Nanobody mutations against a Micrococcaceae head-tail adaptor protein

A phenylalanine stood out on one strand of the target, the head-tail adaptor protein from Micrococcaceae. A lysine and a histidine preceded it, and the loop that followed carried an isoleucine and a leucine.

Target sequence: MTDALHQVMVTAHVPTGATTPAPDGTPTKTRTRIDWGPCNFQPASSTEDRAGKHTVTGEYFISGPLDPRITAGSIITVAGNTYKVKAEPKHFASGILDHTEVNLLQQKG

The binder was a nanobody (VHH) of 118 residues, which started as: QVKLEESGGGLVQAGGSLRLSCAASGRTFSIDLVGWFRQTPGKERELVAAIFLRSGITHYADSVKGRFTISRDNAKSTVYLQMNSLKPEDTAVYYCAAASAGSGFAYWGPGTQVTVSS

Co-folded model of the target and the binder:
């Protein structure tokens, strides 16, 4: 099971830029579902920098194939848990080692 | 500012092994990518191997694939290059270099000499 965590398929719900009315009439941002992966999903503490930052419980890091559709407004589901994208994703598109890196914050129920 | 310093170079016989280390100090929180480059006199530096520090994704030049392994220890702010089955053609000054997302390799170590005798 440990290898599956390092090569996991996930679902990303990415913003379309459009809205639809909720049942109460409030404009709700629409998202489209995409499959993203294989990804490496890990606690953010394993990527802690030397500036003395503390990793908060519920913060994660995920990396996967280059996909610029994944933006700061995206919601990502990993192994049944839902995460909000924290900050802007980094998209490495130089033509060598292309991939997308995303900081995640777990949604609390 | 980031300071990089290589160690582990030296003289080795063909078929032998060396492990290079690249220690980073200073404002290392902004580094996304570390690469090992090598250069022989009169030639341009060539990328040998690279690793993304957060994702662990690696890249190798064709000439070293299967013989060299790049790895990291983020807790020690150190990147390693394990060089096995060394050939005289691997003789060069090896440099580690660091880059951030959206920029090139802006930080370079002073280099370490690797000499492989036949």
């Amino acid at each position: 099971m440990t290898d599956a965590l390092h090569q996991v398929m996930v679902t990303a719900h990415v913003p379309t830029g459009a809205t639809t009315p909720a049942p109460d009439g409030t404009p709700t941002k629409t998202r489209t579902r995409i499959d993203w992966g294989p990804c490496n999903f890990q606690p953010a503490s394993s990527t802690e920098d030397r500036a003395g930052k503390h990793t908060v419980t519920g913060e994660y890091f995920i990396s996967g194939p280059l996909d610029p559709r994944i933006t700061a407004g995206s919601i990502i589901t990993v192994a049944g848990n839902t995460y909000k994208v924290k900050a802007e994703p980094k998209h490495f598109a130089s033509g060598i080692l292309d991939h997308t890196e995303v900081n995640l914050l777990q949604q609390k129920g | 500012q980031v300071k990089l310093e290589e160690s582990g170079g030296g003289l080795v016989q063909a078929g032998g092994s060396l492990r290079l280390s690249c220690a980073a100090s200073g404002r290392t929180f902004s580094i996304d990518l570390v690469g090992w480059f090598r250069q022989t006199p009169g030639k341009e530096r060539e990328l040998v191997a690279a690793i993304f520090l957060r994702s662990g994704i690696t890249h190798y030049a064709d000439s070293v694939k299967g013989r060299f392994t790049i790895s990291r220890d983020n807790a020690k702010s150190t990147v390693y290059l394990q060089m096995n089955s060394l050939k005289p053609e691997d003789t060069a000054v090896y440099y580690c270099a660091a880059a951030s997302a959206g920029s090139g390799f802006a930080y370079w170590g002073p280099g370490t000499q690797v000499t492989v005798s036949s």

Every structure here was modeled, and every verdict on binding was a prediction drawn from the modeled interface, with nothing measured. Residues were numbered sequentially along each chain, not by an antibody scheme. Each mutant was made from the working design, meaning the best binder up to that point, and compared with it. The starting nanobody could not be placed on the target with confidence.

Next to the working design, the Asp32Tyr/Phe52Asp mutant was predicted to bind worse. It replaced an acid with an aromatic ring in CDR1 and did the reverse in CDR2. Neither binder had a reliable position on the target, so no contact could account for the loss.

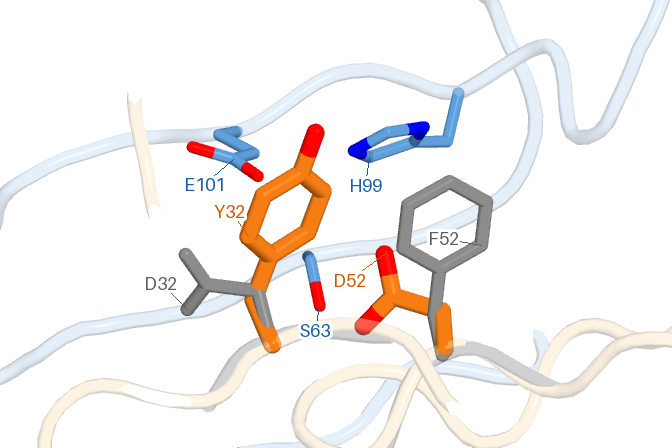
Asp32Tyr/Phe52Asp near target Ser63, His99 and Glu101, with the old binder laid onto the new pose, old side chains in gray, new ones in orange and target residues in blue. Only one of the repeated predictions is pictured each time, with dashes for its possible hydrogen bonds; some don't hold up in repeat predictions, and the text doesn't count them.

The computed reading of Arg54Val/Thr58Ile was probably no real difference in affinity. Two polar CDR2 side chains, one of them charged, became branched hydrocarbons. The placement stayed uncertain, and the starting sequence was kept.

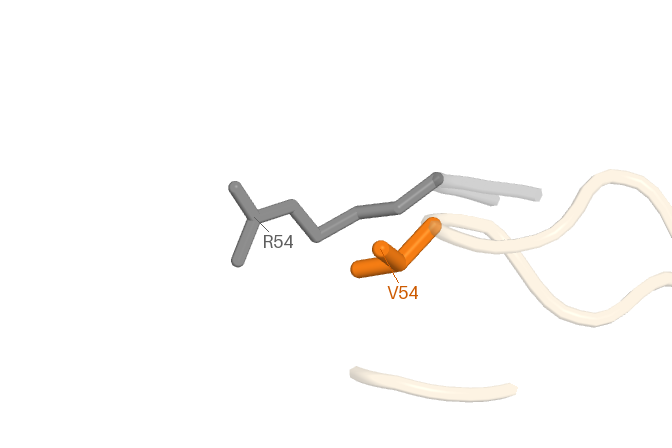
Arg54Val, with the old binder laid onto the new pose and no target residue near enough to draw.

With Asp32Glu/Phe105Tyr, predicted binding went down. Both changes were conservative, lengthening the CDR1 acid by one carbon and adding a hydroxyl to a CDR3 ring. Without a dependable model of the complex, neither could be singled out.

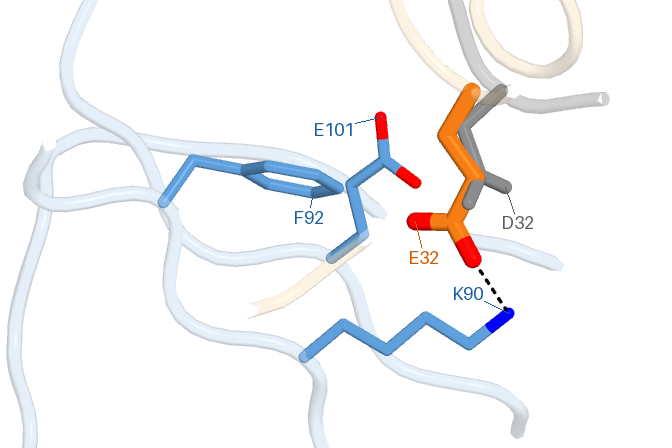
Asp32Glu near target Lys90, Phe92 and Glu101.

When Arg54Phe was made, the binder was expected to bind worse. A flexible, positively charged CDR2 side chain became a rigid, neutral ring. The loss belonged to this one mutation, but the docking was too uncertain to show why.

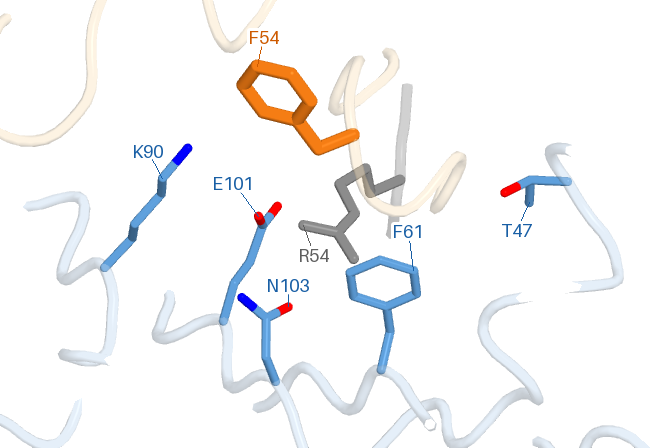
Arg54Phe among target Thr47, Phe61, Lys90, Glu101 and Asn103.

Modeled binding strength for Phe29Asn/Ala50Arg/Arg54Lys seemed lower than for the working design. CDR1 lost an aromatic ring, while CDR2 gained a bulky cation at position 50 and kept its charge at 54. Again there were no trustworthy contacts to interpret.

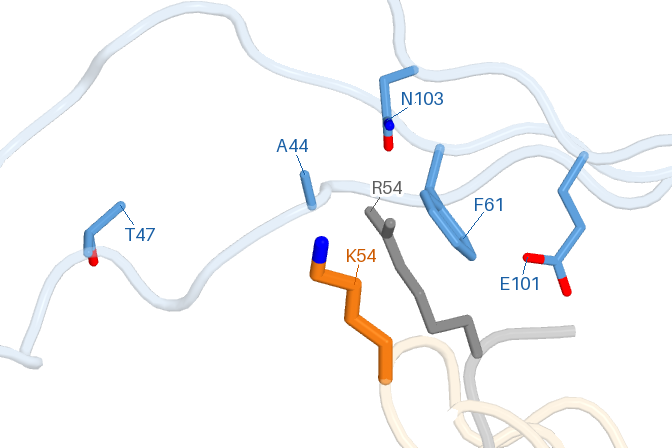
Arg54Lys near target Ala44, Thr47, Phe61, Glu101 and Asn103.

For a binder carrying Phe52Trp/Ser55Tyr, affinity was predicted to fall. Both mutations added aromatic bulk to CDR2. Large rings often anchor interfaces, but these left the nanobody without a settled position.

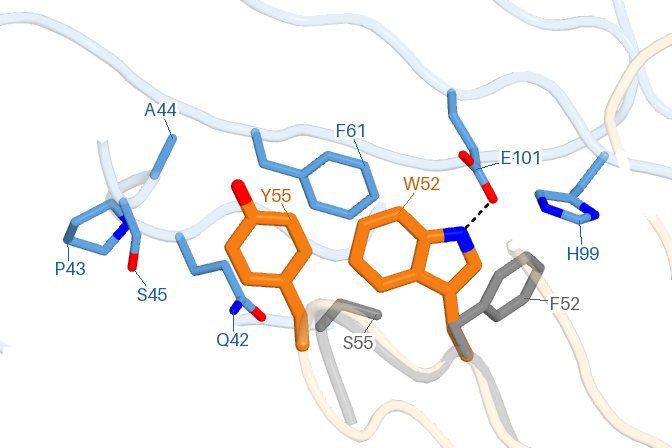
Phe52Trp/Ser55Tyr near target Gln42, Pro43, Phe61, His99 and Glu101, with the old binder laid onto the new pose.

Compared with the working design, Phe29Tyr/Ala50Thr was computed to bind worse. Each mutation introduced a hydroxyl, one in CDR1 and one in CDR2. The complex remained poorly defined and offered no explanation.

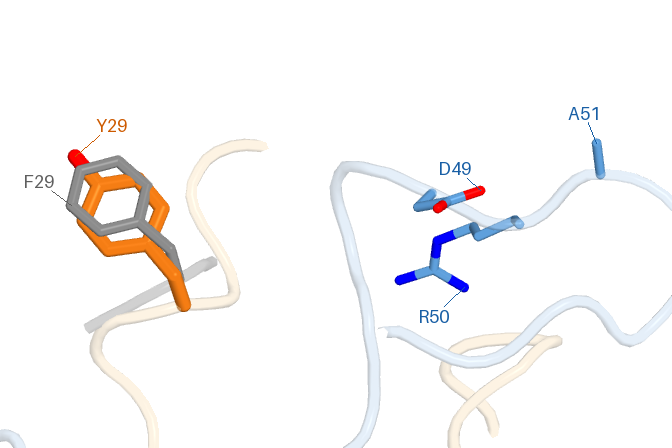
Phe29Tyr near target Asp49, Arg50 and Ala51.

The prediction for Ala101Pro was a probable gain in affinity. The nanobody now took up a credible position, with the new CDR3 proline resting against target Lys90 and Phe92. Proline restricts the backbone and has a nonpolar ring that suits both an aromatic face and the carbon stem of a lysine, so it may have steadied the loop as well as packed well. This mutant became the working design.

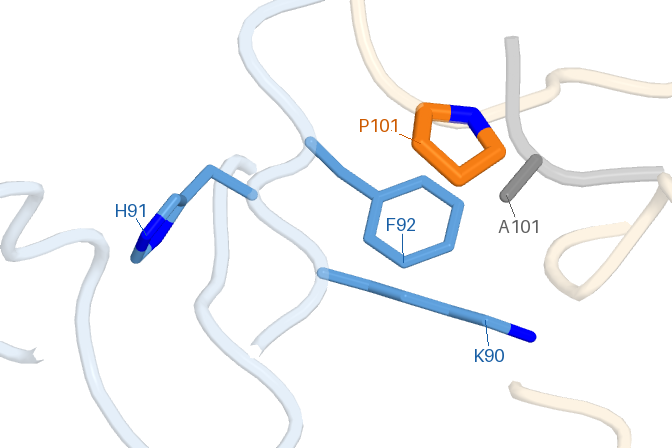
Ala101Pro beside target Lys90, His91 and Phe92.

With Arg54Val alone, modeled binding dropped. Binder Arg54 had lain against target Phe61 and hydrogen-bonded to target Asn103, while its backbone bonded to target Gln42. The valine mutant could not be placed reliably. Valine probably lacked the reach and polar tip for the side-chain contacts. The same mutation had made no real difference alongside Thr58Ile, perhaps because that earlier binder had no defined interface to lose.

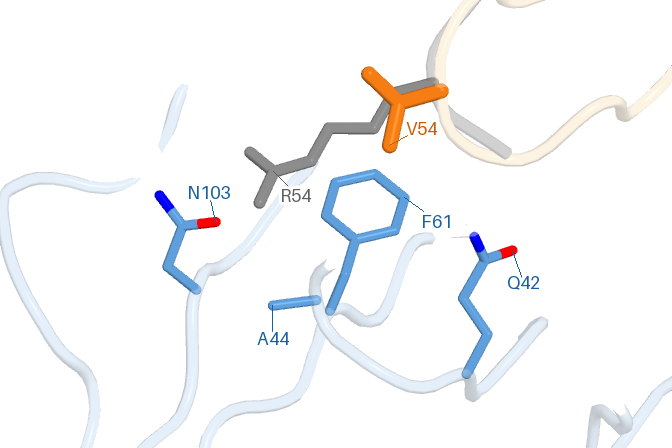
Arg54Val laid onto the earlier design's pose, near target Gln42, Ala44, Phe61 and Asn103.

Once Phe105Tyr was made, the binder was predicted to bind far worse. Phe105 in CDR3 had leaned on target Ile96, and with tyrosine the binding position became uncertain. The only addition was a hydroxyl, which may have been costly to bury beside a hydrophobic loop without a hydrogen-bond partner.

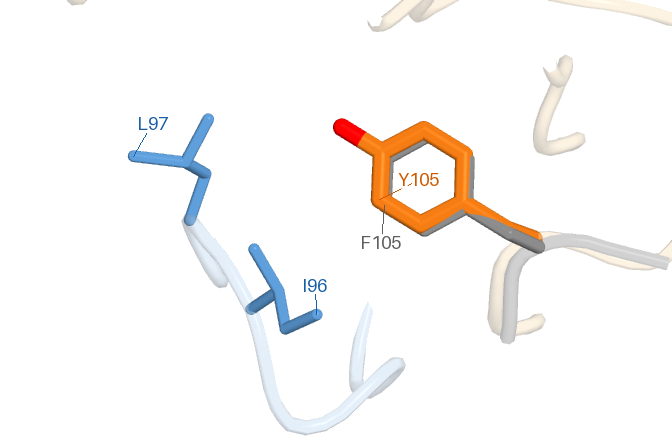
Phe105Tyr laid onto the earlier design's pose, beside target Ile96 and Leu97.

Computed binding strength for His59Arg appeared lower than for the working design. His59 in CDR2 had sat against target Leu97, whereas the mutant gave no dependable complex. A compact ring plausibly covered that leucine better than a long, charged side chain could.

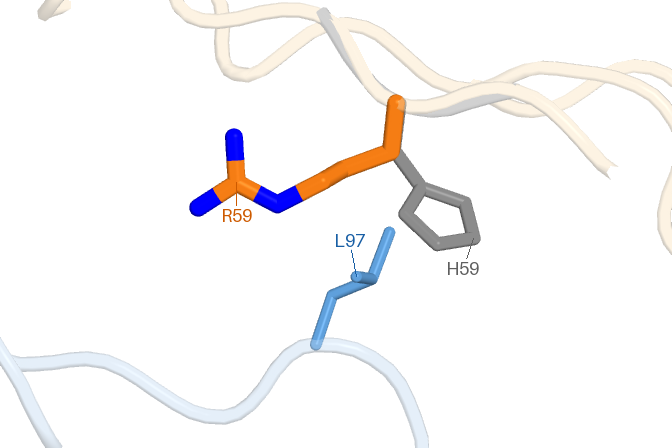
His59Arg laid onto the earlier design's pose, beside target Leu97.

With Leu33Ala/Ser100Ala/Pro101Met in the binder, affinity was expected to fall sharply. Binder Leu33 had contacted target Leu97, binder Ser100 had grazed target Phe92, and the proline had met target Lys90 and Phe92. No reliable placement survived. Shortening the leucine and freeing the CDR3 backbone were both plausible causes, but the three mutations could not be separated.

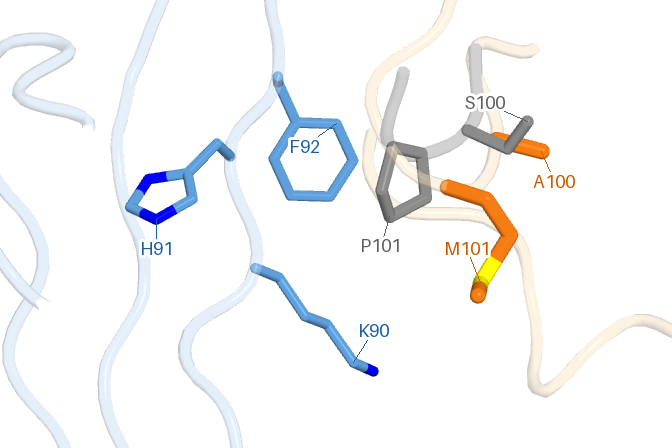
Ser100Ala/Pro101Met laid onto the earlier design's pose, near target Lys90, His91 and Phe92.

Next to the working design, Phe52Tyr was predicted to bind far worse. Phe52 in CDR2 had fitted against target Leu97 and His99, and the tyrosine mutant lost its defined position. The spot probably had little tolerance for extra length or polarity, which also agreed with the earlier losses of mutants containing tryptophan or aspartate here.

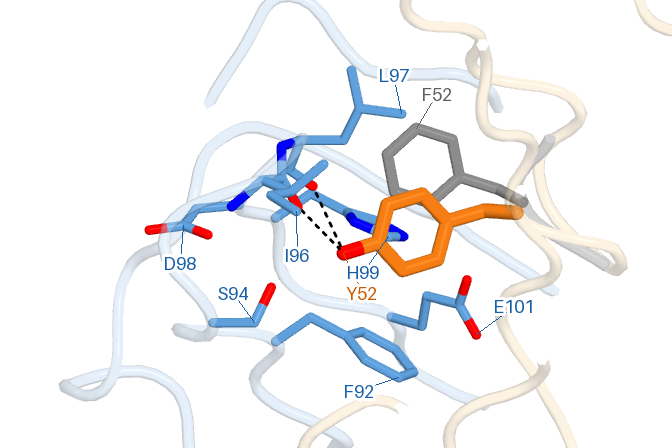
Phe52Tyr near target Phe92, Ile96, Leu97, His99 and Glu101.

The computed verdict on Phe52Ile/Ser100Arg was a probable gain in affinity. Isoleucine kept the contacts with target Leu97 and His99, and arginine, like the serine before it, only brushed target Phe92. Elsewhere, binder Asp32, Leu33 and Leu47 gained contacts with target Glu101, Phe92 and Ile96, respectively, while binder Ile57 left target Asn40. The smaller residue at 52 may have let the surfaces settle closer, although neither mutation was tested alone. Both were carried forward.

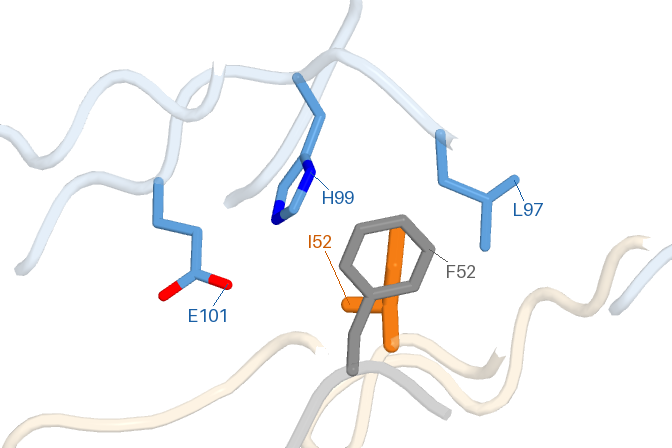
Phe52Ile beside target Leu97, His99 and Glu101.

With Gly102Ala/Phe105Val, predicted binding went down steeply. Binder residue 102 kept its main-chain hydrogen bond to the backbone of target His91. Binder Phe105 had covered target Ser94 and Ile96, but valine only just reached the serine. New contacts elsewhere, including a salt bridge from binder Asp32 to target Lys90, did not compensate. Losing the ring over the target isoleucine seemed the likelier cause, though it was not isolated.

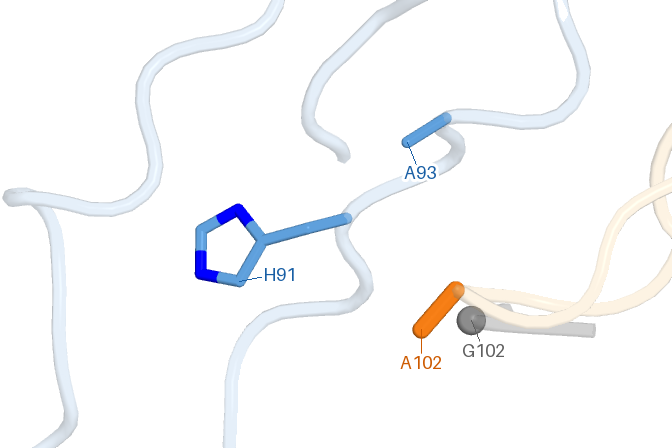
Gly102Ala beside target His91 and Ala93.

When Asp32Ser/Ser55Thr/Gly102Ala was made, the binder was expected to bind better. Binder Asp32 had held its negative charge close to target Glu101, whereas serine hydrogen-bonded to that glutamate and contacted target Phe92. Binder Ser55 had skimmed target Asn40, Gln42 and Ser63, while threonine sat more fully against Asn40. The alanine preserved the backbone bond to target His91, and binder Arg54 traded its hydrogen bond to target Asn103 for one to the backbone of target Ala44. Turning a charge repulsion into a hydrogen bond was an appealing explanation, but the gain belonged to the three mutations together. All entered the working design.

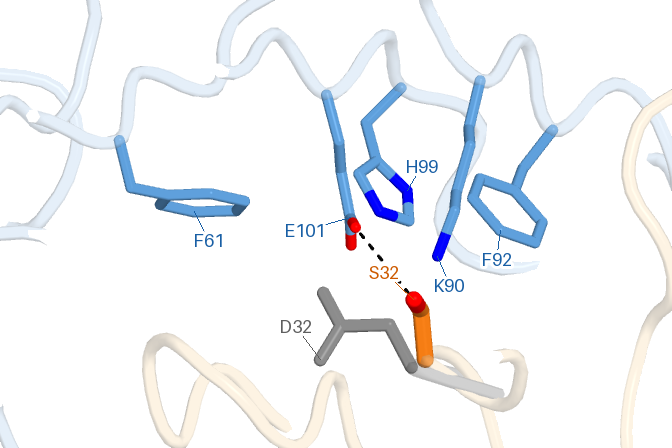
Asp32Ser among target Phe61, Lys90, Phe92, His99 and Glu101.

Modeled binding strength for Leu33Ile/Ile52Phe seemed far lower than for the working design. Both positions still touched target Leu97, and residue 33 now joined residue 52 against target His99. Around them, binder Leu47 shifted from target Ile96 to Leu97, binder Ala99 lost target Phe92, binder Phe105 lost target Ser94, and binder Ile57 returned to target Asn40. This partly reversed the rearrangement seen when Ile52 arrived, suggesting that the ring altered how the nanobody was seated. The changed branching at 33 may also have contributed.

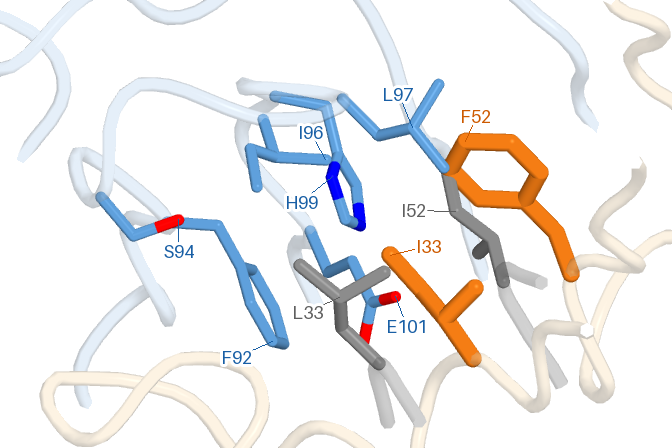
Leu33Ile/Ile52Phe near target Phe92, Ser94, Ile96, Leu97 and His99.

For a binder carrying Thr58Leu, affinity was predicted to hold steady. The CDR2 threonine had made only glancing contact with target Met1 and Leu97, and leucine merely grazed Leu97. The position seemed too peripheral for added hydrocarbon to help, and threonine stayed.

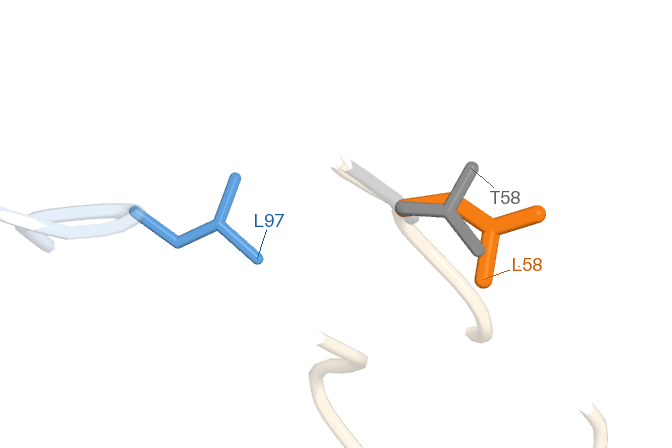
Thr58Leu near target Leu97.

Compared with the working design, Thr55Val was computed to bind about equally well. Valine, similar in shape to threonine but lacking its hydroxyl, kept the contact with target Asn40 and added one with target Phe61. Meanwhile, binder Arg54 lost its bond to the backbone of target Ala44. These changes may have offset each other, or both may have mattered little. The mutation was not kept.

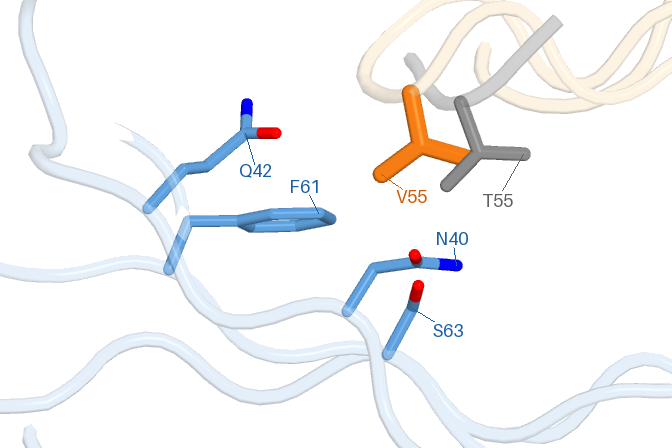
Thr55Val among target Asn40, Gln42, Phe61 and Ser63.

The best design overall carried Asp32Ser/Phe52Ile/Ser55Thr/Ser100Arg/Ala101Pro/Gly102Ala. It was predicted to bind far better than the starting nanobody, and its interface was modeled with moderate confidence.

Final sequence: QVKLEESGGGLVQAGGSLRLSCAASGRTFSISLVGWFRQTPGKERELVAAIILRTGITHYADSVKGRFTISRDNAKSTVYLQMNSLKPEDTAVYYCAAARPASGFAYWGPGTQVTVSS

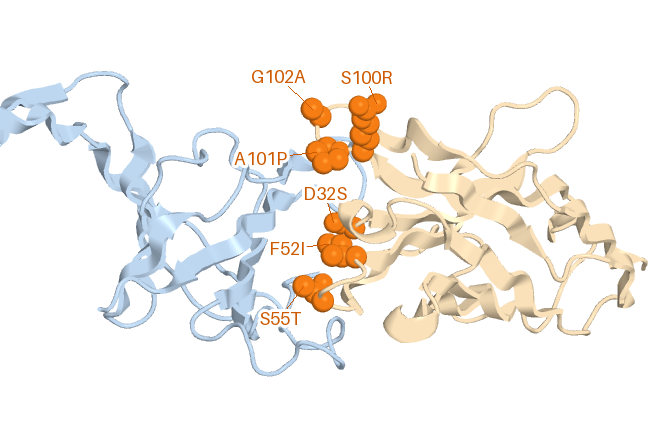
The whole final complex, with the target in pale blue, the binder in pale orange and the side chains that differ from the start as orange spheres.

Along the target strand from Lys90 to Phe92, the predictions favored proline at binder position 101, the only mutation that improved predicted binding by itself. Binder Ala99 shared the contact with target Phe92, and either glycine or alanine at binder position 102 supplied a backbone bond to target His91. Facing target Glu101, the favored design had a small, neutral hydrogen-bond donor at binder position 32 in place of an acid, though that evidence came from a combined mutant.

Over target Ile96 and Leu97, the predictions favored a closely fitted, mostly nonpolar surface, built from binder Leu33, Ile52, His59 and Phe105 with framework Phe37 and Leu47. Position 105 fared best as phenylalanine, and the best designs had a compact aliphatic residue at 52. Toward target Gln42 and Phe61, they favored the reach and polar tip of binder Arg54. Nearby, binder Ile57 lay against target Leu5 and His6, while binder positions 55 and 58 tolerated the nonpolar replacements tried.

The predictions argued against tyrosine at binder positions 52 and 105, arginine at 59, and valine or phenylalanine at 54. Less directly, from combined mutants, they also discouraged shrinking Phe105 or replacing Leu33 or Pro101.